# Binder variants against a DUF2653 domain-containing protein

The target is a DUF2653 domain-containing protein from Paenibacillus.

Target sequence: MRLSEQEIINAICMHLAERKQLQPTQIEVEMMWDEDYGFSAEVHSEGRSYIIIASTIKEAIARYMLTQHNVEVISEQIHLQLNEEIVADIIYN

Starting binder sequence: QQQREEYRKEFERALRKAKRILRMFEGADTEEDREVIKADYRGLKKRLLESALVGLMENFIEWANGPSNEEGLERLIEALEYWFEAVQ

The two are predicted to dock like this:
């Protein structure tokens, strides 16, 4: 199964909104890849910005898979890839 | 001259990387994530200690030997900003 960049962004927004007691629409996310730091996301919320690293992105994806697709996955099954956009490949087996 | 331009590029690169690491600290919610980020910060400090910039920044070695935490990184950013403007 593959999540599009927009689906990853939605997963991050939902995850952070729950933790910060915000609405997902109050959170803006930009996916990033960097040669030195790998995959990350810039988050804009409440007039601030910060960066979450790949482990937090995968945590958000795992939560999204459980809540939206009723599938339990772990970080080792989630592979971020840089194609024409950033995607997440979920490997079940 | 050419030397001044090379120093400016090095300060700009170092400052960009330091600010990115600070924003990662600000986004970290677990101790495991903070340890990953501290390792990135230690790598930046090592590269700076090996660079020509170390000879230009007063007290840099003292800052580099400080704790690899968010407060230490904030102080490093202030030092880099000071020296970046000085080479403009």
């Amino acid at each position: 199964m593959r999540l599009s960049e927009q689906e990853i962004i939605n997963a991050i927004c939902m995850h952070l909104a729950e933790r910060k007691q915000l609405q997902p629409t109050q959170i803006e996310v930009e996916m990033m890849w960097d040669e030195d730091y790998g995959f990350s996301a810039e988050v804009h919320s409440e007039g601030r910005s910060y960066i979450i690293i790949a482990s937090t992105i995968k945590e958000a994806i795992a939560r999204y898979m459980l809540t939206q697709h009723n599938v339990e996955v772990i970080s080792e099954q989630i592979h971020l890839q840089l194609n024409e956009e950033i995607v997440a490949d979920i490997i079940y087996n | 001259q050419q030397q001044r331009e090379e120093y400016r590029k090095e300060f700009e690169r170092a400052l960009r990387k330091a600010k990115r690491i600070l924003r990662m600290f600000e986004g970290a919610d677990t101790e495991e994530d903070r340890e990953v980020i501290k390792a990135d910060y230690r790598g930046l400090k090592k590269r700076l200690l090996e660079s020509a910039l170390v000879g230009l920044m007063e007290n840099f070695i003292e800052w580099a030997n400080g704790p690899s935490n968010e407060e230490g990184l904030e102080r490093l950013i202030e030092a880099l900003e000071y020296w970046f403007e000085a080479v403009q």

The structures and the binding effects described here are all computed predictions; nothing was measured.

## Arginine 23 to isoleucine

This replacement in helix 1 of the binder was inferior by the score, so the starting design remained the working design. Arg23 had packed against the target's Glu42 and Ile51, formed a salt bridge with Glu42, and shared a backbone-to-backbone hydrogen bond with Ile51. With Ile23, the model no longer gave a trustworthy placement for the residue at the interface. A likely reason is charge: isoleucine cannot pair with the acidic Glu42.

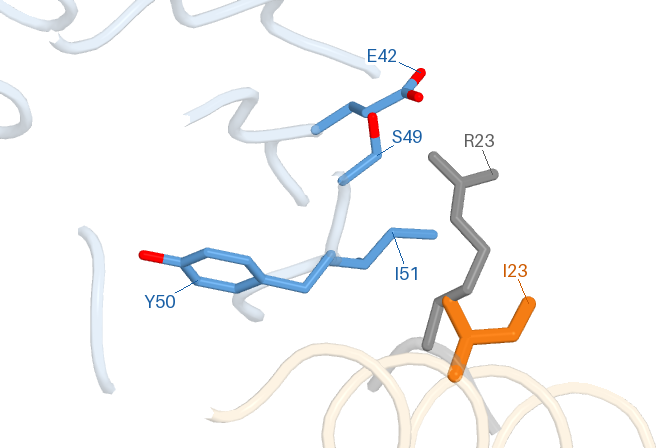
Arginine 23 to isoleucine, with the old side chain in gray, the new one in orange, and target residues Glu42, Ser49, Tyr50 and Ile51 in blue. These views use one predicted model apiece and draw its polar contacts as dashes; only those that persist from model to model count as bonds in the text.

## Arginine 23 to tyrosine

At the same helix 1 position, tyrosine also weakened the modelled interaction, and it was not carried forward. The contacts at stake were again those of Arg23 with the target's Glu42 and Ile51, and once more the new residue had no reliable placement. Tyrosine offers an aromatic ring and a polar hydroxyl but no positive charge, so the missing salt bridge to Glu42 probably mattered here too.

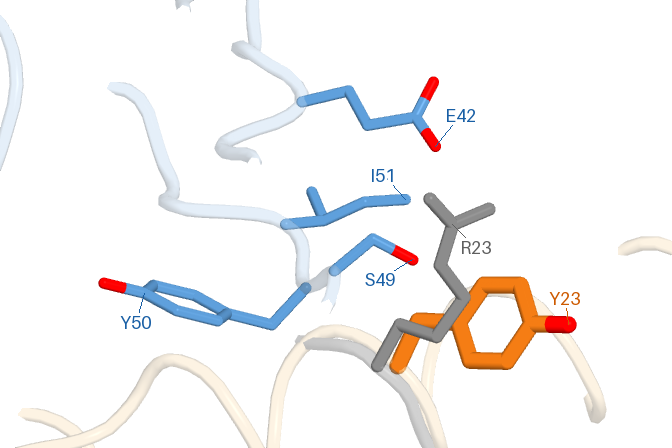
Tyrosine in place of arginine 23, shown with target residues Glu42, Ser49, Tyr50 and Ile51.

## Aspartate 40 to leucine

The modelled interaction became far stronger with this helix 2 replacement, and Leu40 entered the working design. Both the old and the new side chain packed against the target's Tyr37. The probable gain is that a greasy leucine suits an aromatic neighbor better than a charged aspartate does.

Other binder residues shifted as well. The backbone of Lys17 gained a hydrogen bond to Tyr37, and Arg47 began to pack on Asp36. Arg20 gave up its packing on Asp34 and its hydrogen bond to Ser40, but formed a salt bridge with Asp34.

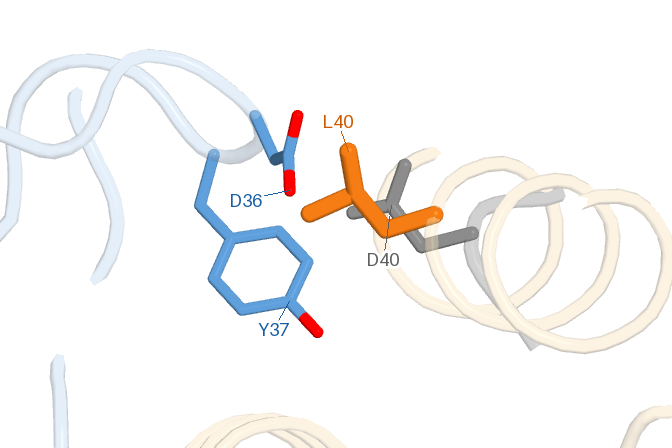
Aspartate 40 to leucine, beside target residues Asp36 and Tyr37.

## Glutamate 26 to arginine

Reversing the charge at this helix 1 position gave an inferior score, and Glu26 was kept. The residue sits at the edge of the interface: glutamate had only slight contact with the target's Ser49 and Tyr50, and arginine kept only a slight touch on Tyr50. The larger losses were elsewhere in the binder, where Arg23 no longer packed on Glu42 and Arg47 lost both its packing and its salt bridge with Asp36. The contacts do not show how a change at position 26 led to those losses.

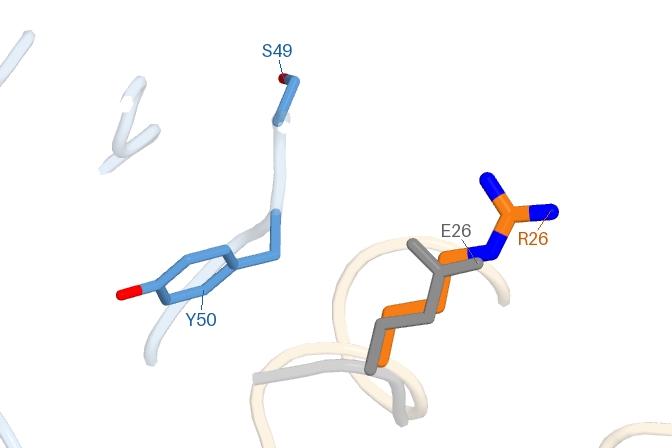
Arginine replacing glutamate 26, near target residues Ser49 and Tyr50.

## Aspartate 33 to glutamate

Although it preserved the negative charge, this helix 2 replacement was predicted to bind less well, and Asp33 stayed. Aspartate had packed on the target's Ile53 and formed hydrogen bonds to Ser55 and Thr56. Glutamate kept only the bond to Thr56, and its charge came close to the target's Glu59. The longer acid may therefore fit poorly, with repulsion between like charges adding to the cost.

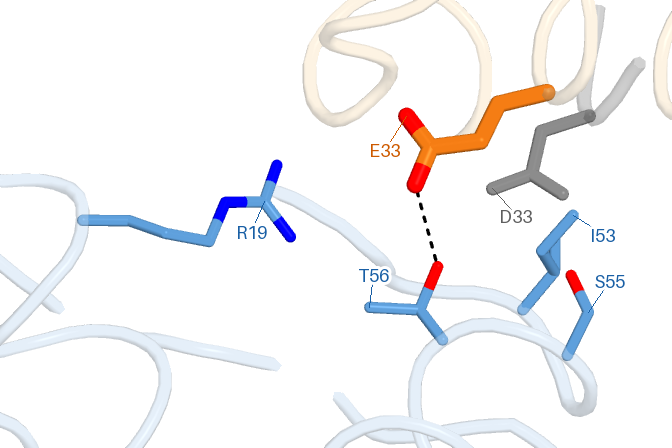
Aspartate 33 to glutamate, with target residues Arg19, Ile53, Ser55 and Thr56.

## Arginine 23 to lysine, methionine 24 to proline, glycine 27 to serine

Together, these three helix 1 replacements were far inferior by the score, and none was adopted. Before the change, Arg23 engaged the target's Glu42 and Ile51, Met24 packed on Tyr37, Ile51 and Ile53, and Gly27 lay lightly against Tyr50, Ile51 and Ile52. Afterward, none of the three new residues could be placed with confidence. Proline is known to disrupt helices, which makes it a reasonable suspect, but the variant does not separate its effect from the other two.

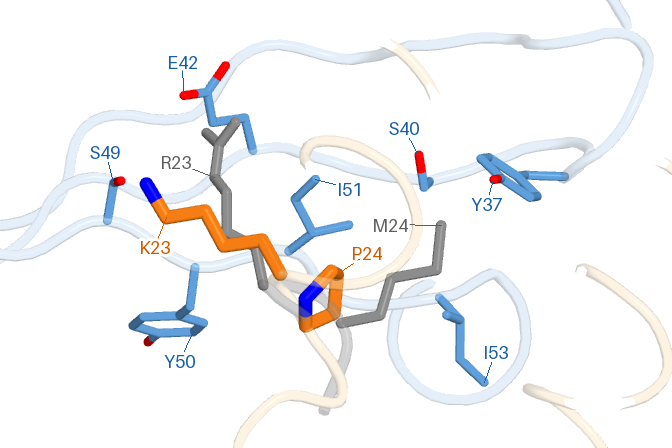
Arginine 23 to lysine and methionine 24 to proline, laid onto the earlier design's pose, with target residues Tyr37, Ser40, Glu42, Ser49, Tyr50, Ile51 and Ile53.

## Methionine 24 to tryptophan

A bulky aromatic at this helix 1 position made the modelled interaction far weaker, so Met24 remained. Methionine had packed against three target residues, Tyr37, Ile51 and Ile53. Tryptophan had no dependable placement among them. Its size is the likeliest problem, since it too is largely hydrophobic.

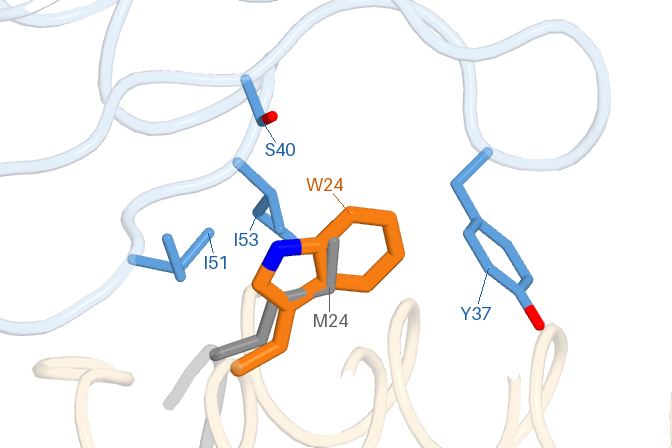
Tryptophan in place of methionine 24, with target residues Tyr37, Ser40, Ile51 and Ile53.

## Arginine 20 to phenylalanine

This helix 1 replacement left the score essentially unchanged, and arginine was retained. Arg20 had formed a salt bridge with the target's Asp34 while packing on Tyr37 and Ile51. Phenylalanine lost the salt bridge, kept both packing contacts and added one with Met32. Extra hydrophobic contact may have roughly paid for the lost charge pairing.

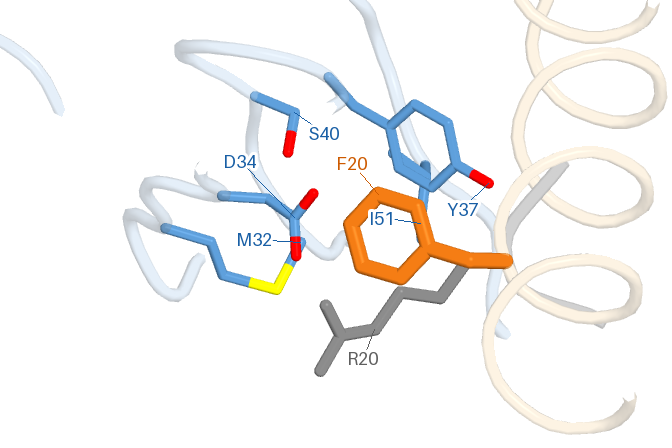
Arginine 20 to phenylalanine, among target residues Met32, Asp34, Tyr37, Ser40 and Ile51.

## Isoleucine 21 to leucine

Swapping one hydrophobic side chain for another of the same size proved superior by the score, and Leu21 joined Leu40 in the working design. This helix 1 residue packed on the target's Tyr37 both before and after. The two side chains differ only in where they branch, so a better fit against the ring is possible, though the listed contacts do not reveal one.

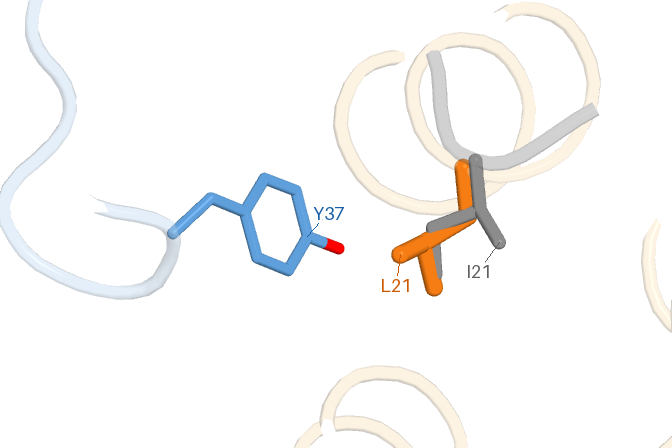
Leucine replacing isoleucine 21, next to target residue Tyr37.

## Arginine 23 to isoleucine, with leucine at 21 and 40

Repeated in the updated working design, this replacement was far inferior by the score, and Arg23 was kept. Arginine now had a hydrogen bond to the target's Ser49 in addition to its salt bridge with Glu42, its packing on Glu42 and Ile51, and the backbone pairing with Ile51. Isoleucine was placed this time, packing on Tyr50 and Ile51, but it had none of the polar contacts. Hydrophobic packing alone apparently did not make up for them.

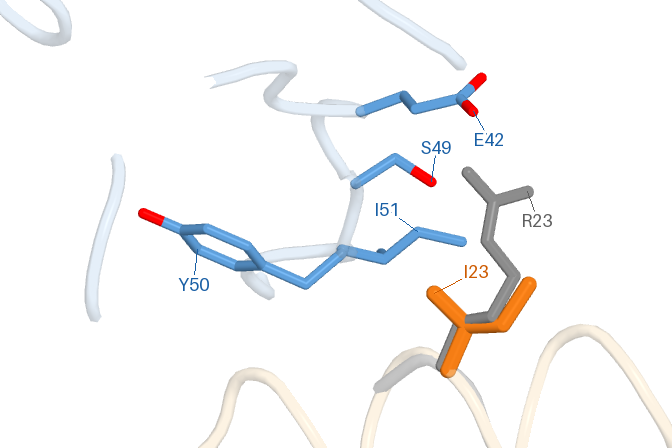
Arginine 23 to isoleucine in the updated design, with target residues Glu42, Ser49, Tyr50 and Ile51.

## Arginine 20 to asparagine

Little changed in the predicted binding with this small polar residue in helix 1, and the working design kept Arg20. The salt bridge with the target's Asp34 and the packing on Tyr37 both disappeared, leaving only packing on Ile51. Since phenylalanine had also scored about level, position 20 seems tolerant, and Arg20's salt bridge may contribute little overall.

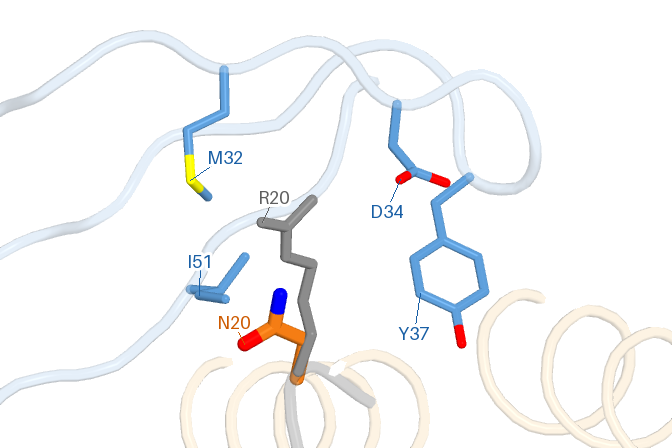
Asparagine in place of arginine 20, with target residues Met32, Asp34, Tyr37 and Ile51.

## Isoleucine 37 to leucine

In helix 2, this replacement weakened the modelled interaction, and Ile37 stayed in place. Both side chains packed on the target's Ile53, so the contacts do not explain the drop. A subtle difference in shape is possible, but it remains a guess.

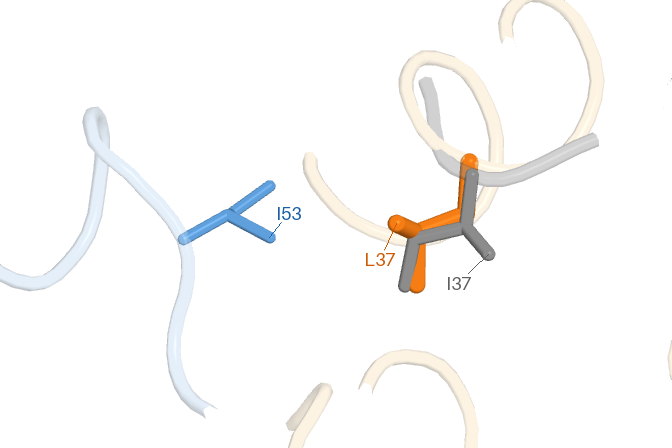
Isoleucine 37 to leucine, against target residue Ile53.

## Arginine 13 to aspartate

Introducing a negative charge here in helix 1 was inferior by the score, and Arg13 was retained. Neither residue held a steady contact with the target. However, the binder's Lys17 lost its salt bridge with the target's Asp34. The target is acidic in this area, with Asp34, Glu35 and Asp36 in a row, so an added negative charge was probably unwelcome even without direct contact.

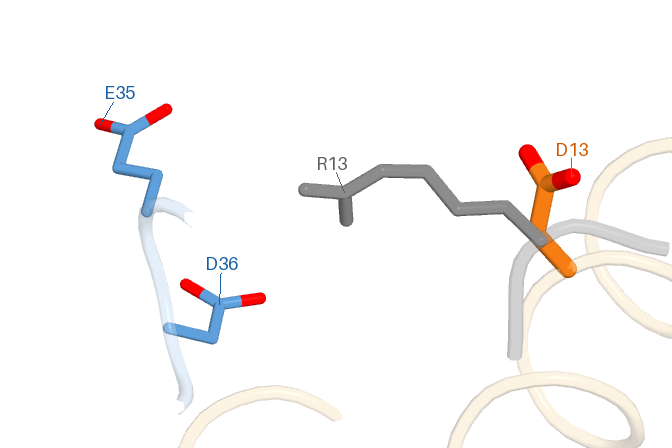
Aspartate replacing arginine 13, shown with target residues Glu35 and Asp36.

## Arginine 20 to methionine, arginine 23 to lysine, arginine 47 to lysine

This combination was superior by the score, and all three replacements were carried forward. In helix 1, Met20 gave up the salt bridge with the target's Asp34 but still packed on Tyr37 and Ile51. Lys23 preserved the salt bridge with Glu42 and the backbone pairing with Ile51. It also packed on Tyr50, while losing the hydrogen bond to Ser49 and the packing on Glu42. In helix 2, Lys47 maintained both the packing and the salt bridge with Asp36.

Lysine carries the same positive charge as arginine, which fits the survival of both salt bridges. Which replacement produced the gain cannot be told from this variant.

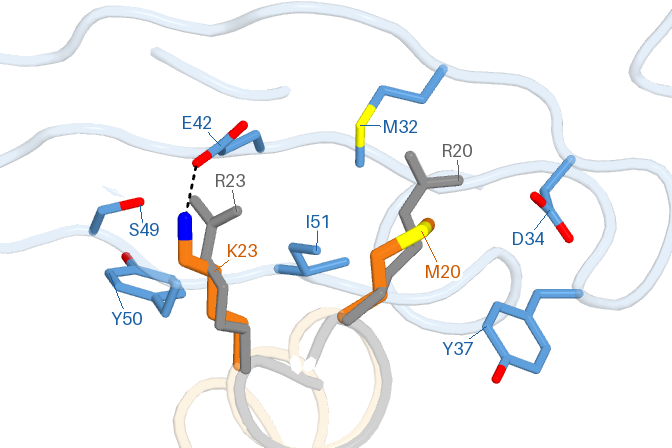
Arginine 23 to lysine and arginine 20 to methionine, with target residues Met32, Asp34, Tyr37, Glu42, Ser49, Tyr50 and Ile51.

## Leucine 21 to valine, aspartate 33 to tyrosine, valine 36 to leucine

The modelled interaction was far weaker with these three replacements, and the working design did not change. Leu21 in helix 1 had packed on the target's Tyr37. In helix 2, Asp33 had packed on Ile53 and hydrogen-bonded to Ser55 and Thr56, and Val36 had also packed on Ile53. No new residue had a convincing placement. Tyrosine is much larger than aspartate and lacks its charge, which may have hurt, but the three effects cannot be separated.

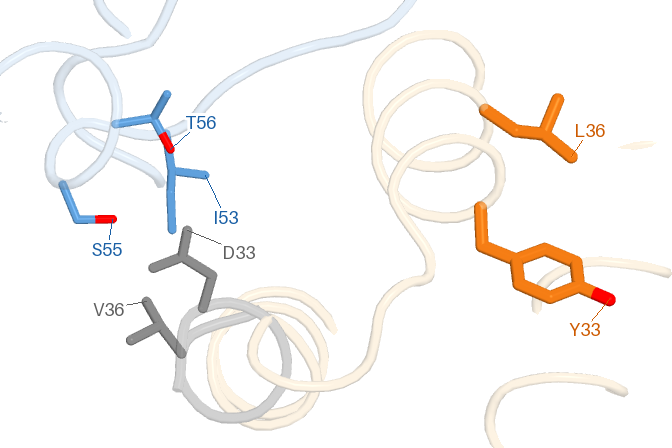
Aspartate 33 to tyrosine and valine 36 to leucine, laid onto the earlier design's pose, with target residues Ile53, Ser55 and Thr56.

## Methionine 24 to glutamine

Glutamine at this helix 1 position was far inferior by the score, and Met24 was kept. Methionine's packing on the target's Tyr37, Ile51 and Ile53 gave way to a residue without a reliable placement. Glutamine is similar in length but polar, so it probably suits this hydrophobic site poorly.

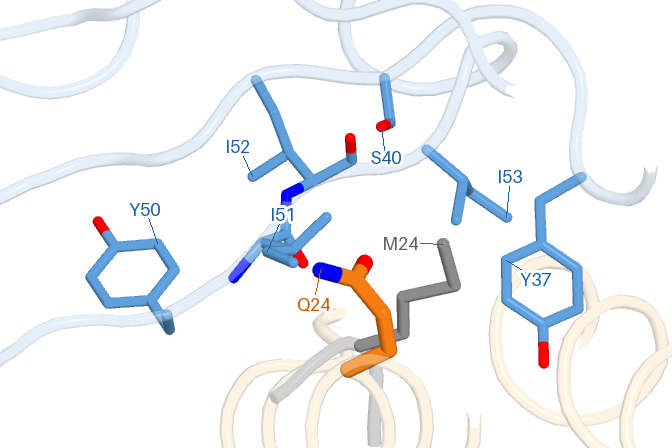
Methionine 24 to glutamine, laid onto the earlier design's pose, with target residues Tyr37, Ser40, Tyr50, Ile51, Ile52 and Ile53.

## Methionine 24 to leucine

Even a hydrophobic substitute was predicted to bind less well, and Met24 again remained. Leucine packed on the same three target residues, Tyr37, Ile51 and Ile53. Nearby, the binder's Met20 gained packing on Asp34, while Lys47 lost its packing on Asp36. Methionine's longer, unbranched side chain may fit better, but the contacts at position 24 do not settle the matter.

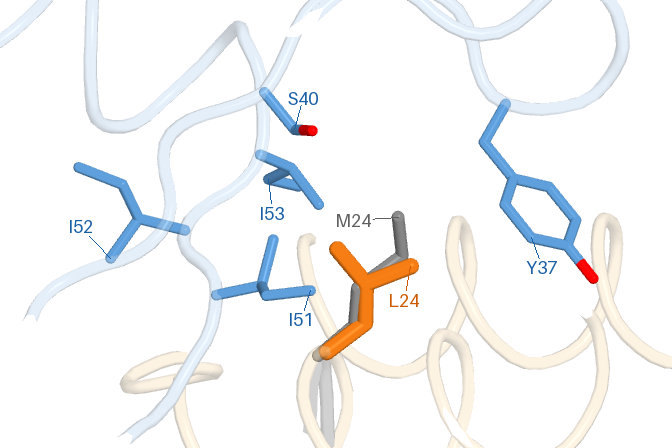
Leucine in place of methionine 24, among target residues Tyr37, Ser40, Ile51, Ile52 and Ile53.

## Glutamate 12 to lysine, valine 36 to glutamate, leucine 44 to methionine

As a set, these replacements scored about level with the working design, and they were not adopted. Position 12, in helix 1, had no steady target contact with either residue. In helix 2, Glu36 kept valine's packing on the target's Ile53 and added a hydrogen bond to Ser55, while position 44 only grazed Tyr37 before and after. The extra hydrogen bond brought no visible net gain, though opposing effects within the set could be hidden.

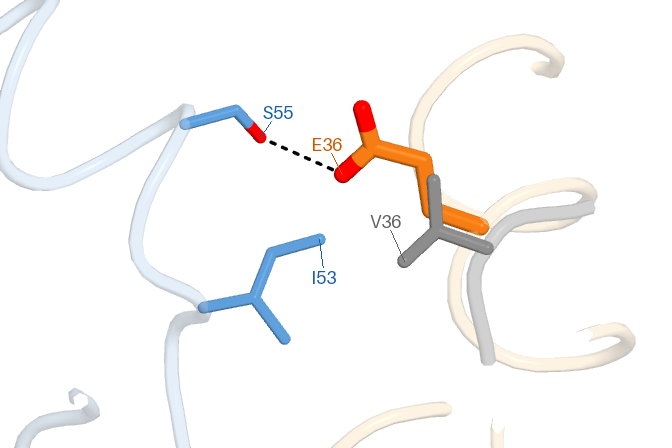
Valine 36 to glutamate, near target residues Ile53 and Ser55.

## The final design

The best design overall carried Met20, Leu21, Lys23, Leu40 and Lys47. Its predicted binding was far stronger than that of the starting design, and its interface was modelled with confidence.

Final binder sequence: QQQREEYRKEFERALRKAKMLLKMFEGADTEEDREVIKALYRGLKKKLLESALVGLMENFIEWANGPSNEEGLERLIEALEYWFEAVQ

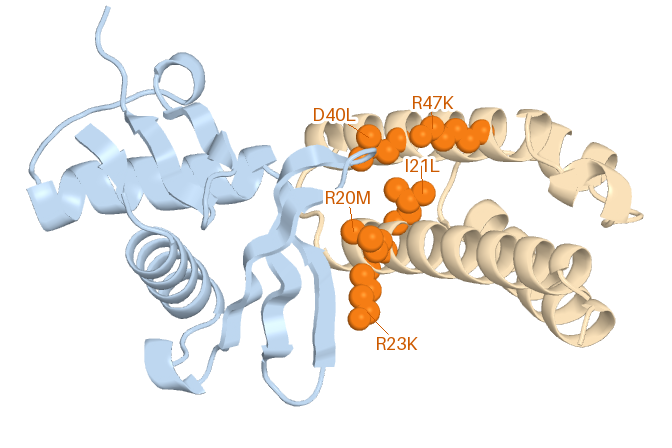
The whole final complex, with the target in pale blue, the binder in pale orange, and the side chains that differ from the start as orange spheres.

## What this target wants from a binder

The predictions favor a hydrophobic center flanked by well-placed charges. Against the target's Tyr37, they favor leucine at binder position 40 over aspartate, and leucine at 21 over isoleucine. Position 24 calls for methionine, which reaches Tyr37, Ile51 and Ile53; tryptophan, glutamine and even leucine all did worse. Facing Ile53, isoleucine at 37 is preferred to leucine.

Position 23 needs a positive charge near the target's Glu42. Isoleucine and tyrosine both failed to replace arginine there, while lysine was part of a successful combination but was never tested alone. Lys17 and Lys47 make salt bridges in the acidic stretch around Asp34 and Asp36, although neither position was tested for loss of charge. Adding a negative charge nearby, as at position 13, is best avoided.

Position 33 favors a short acid that can reach Ser55 and Thr56, since glutamate was inferior. Position 20 is more forgiving: phenylalanine and asparagine both matched arginine, and methionine came in with the successful combination. Proline at 24 and tyrosine at 33 appeared only in combinations that scored far worse, so they merit caution rather than a firm verdict.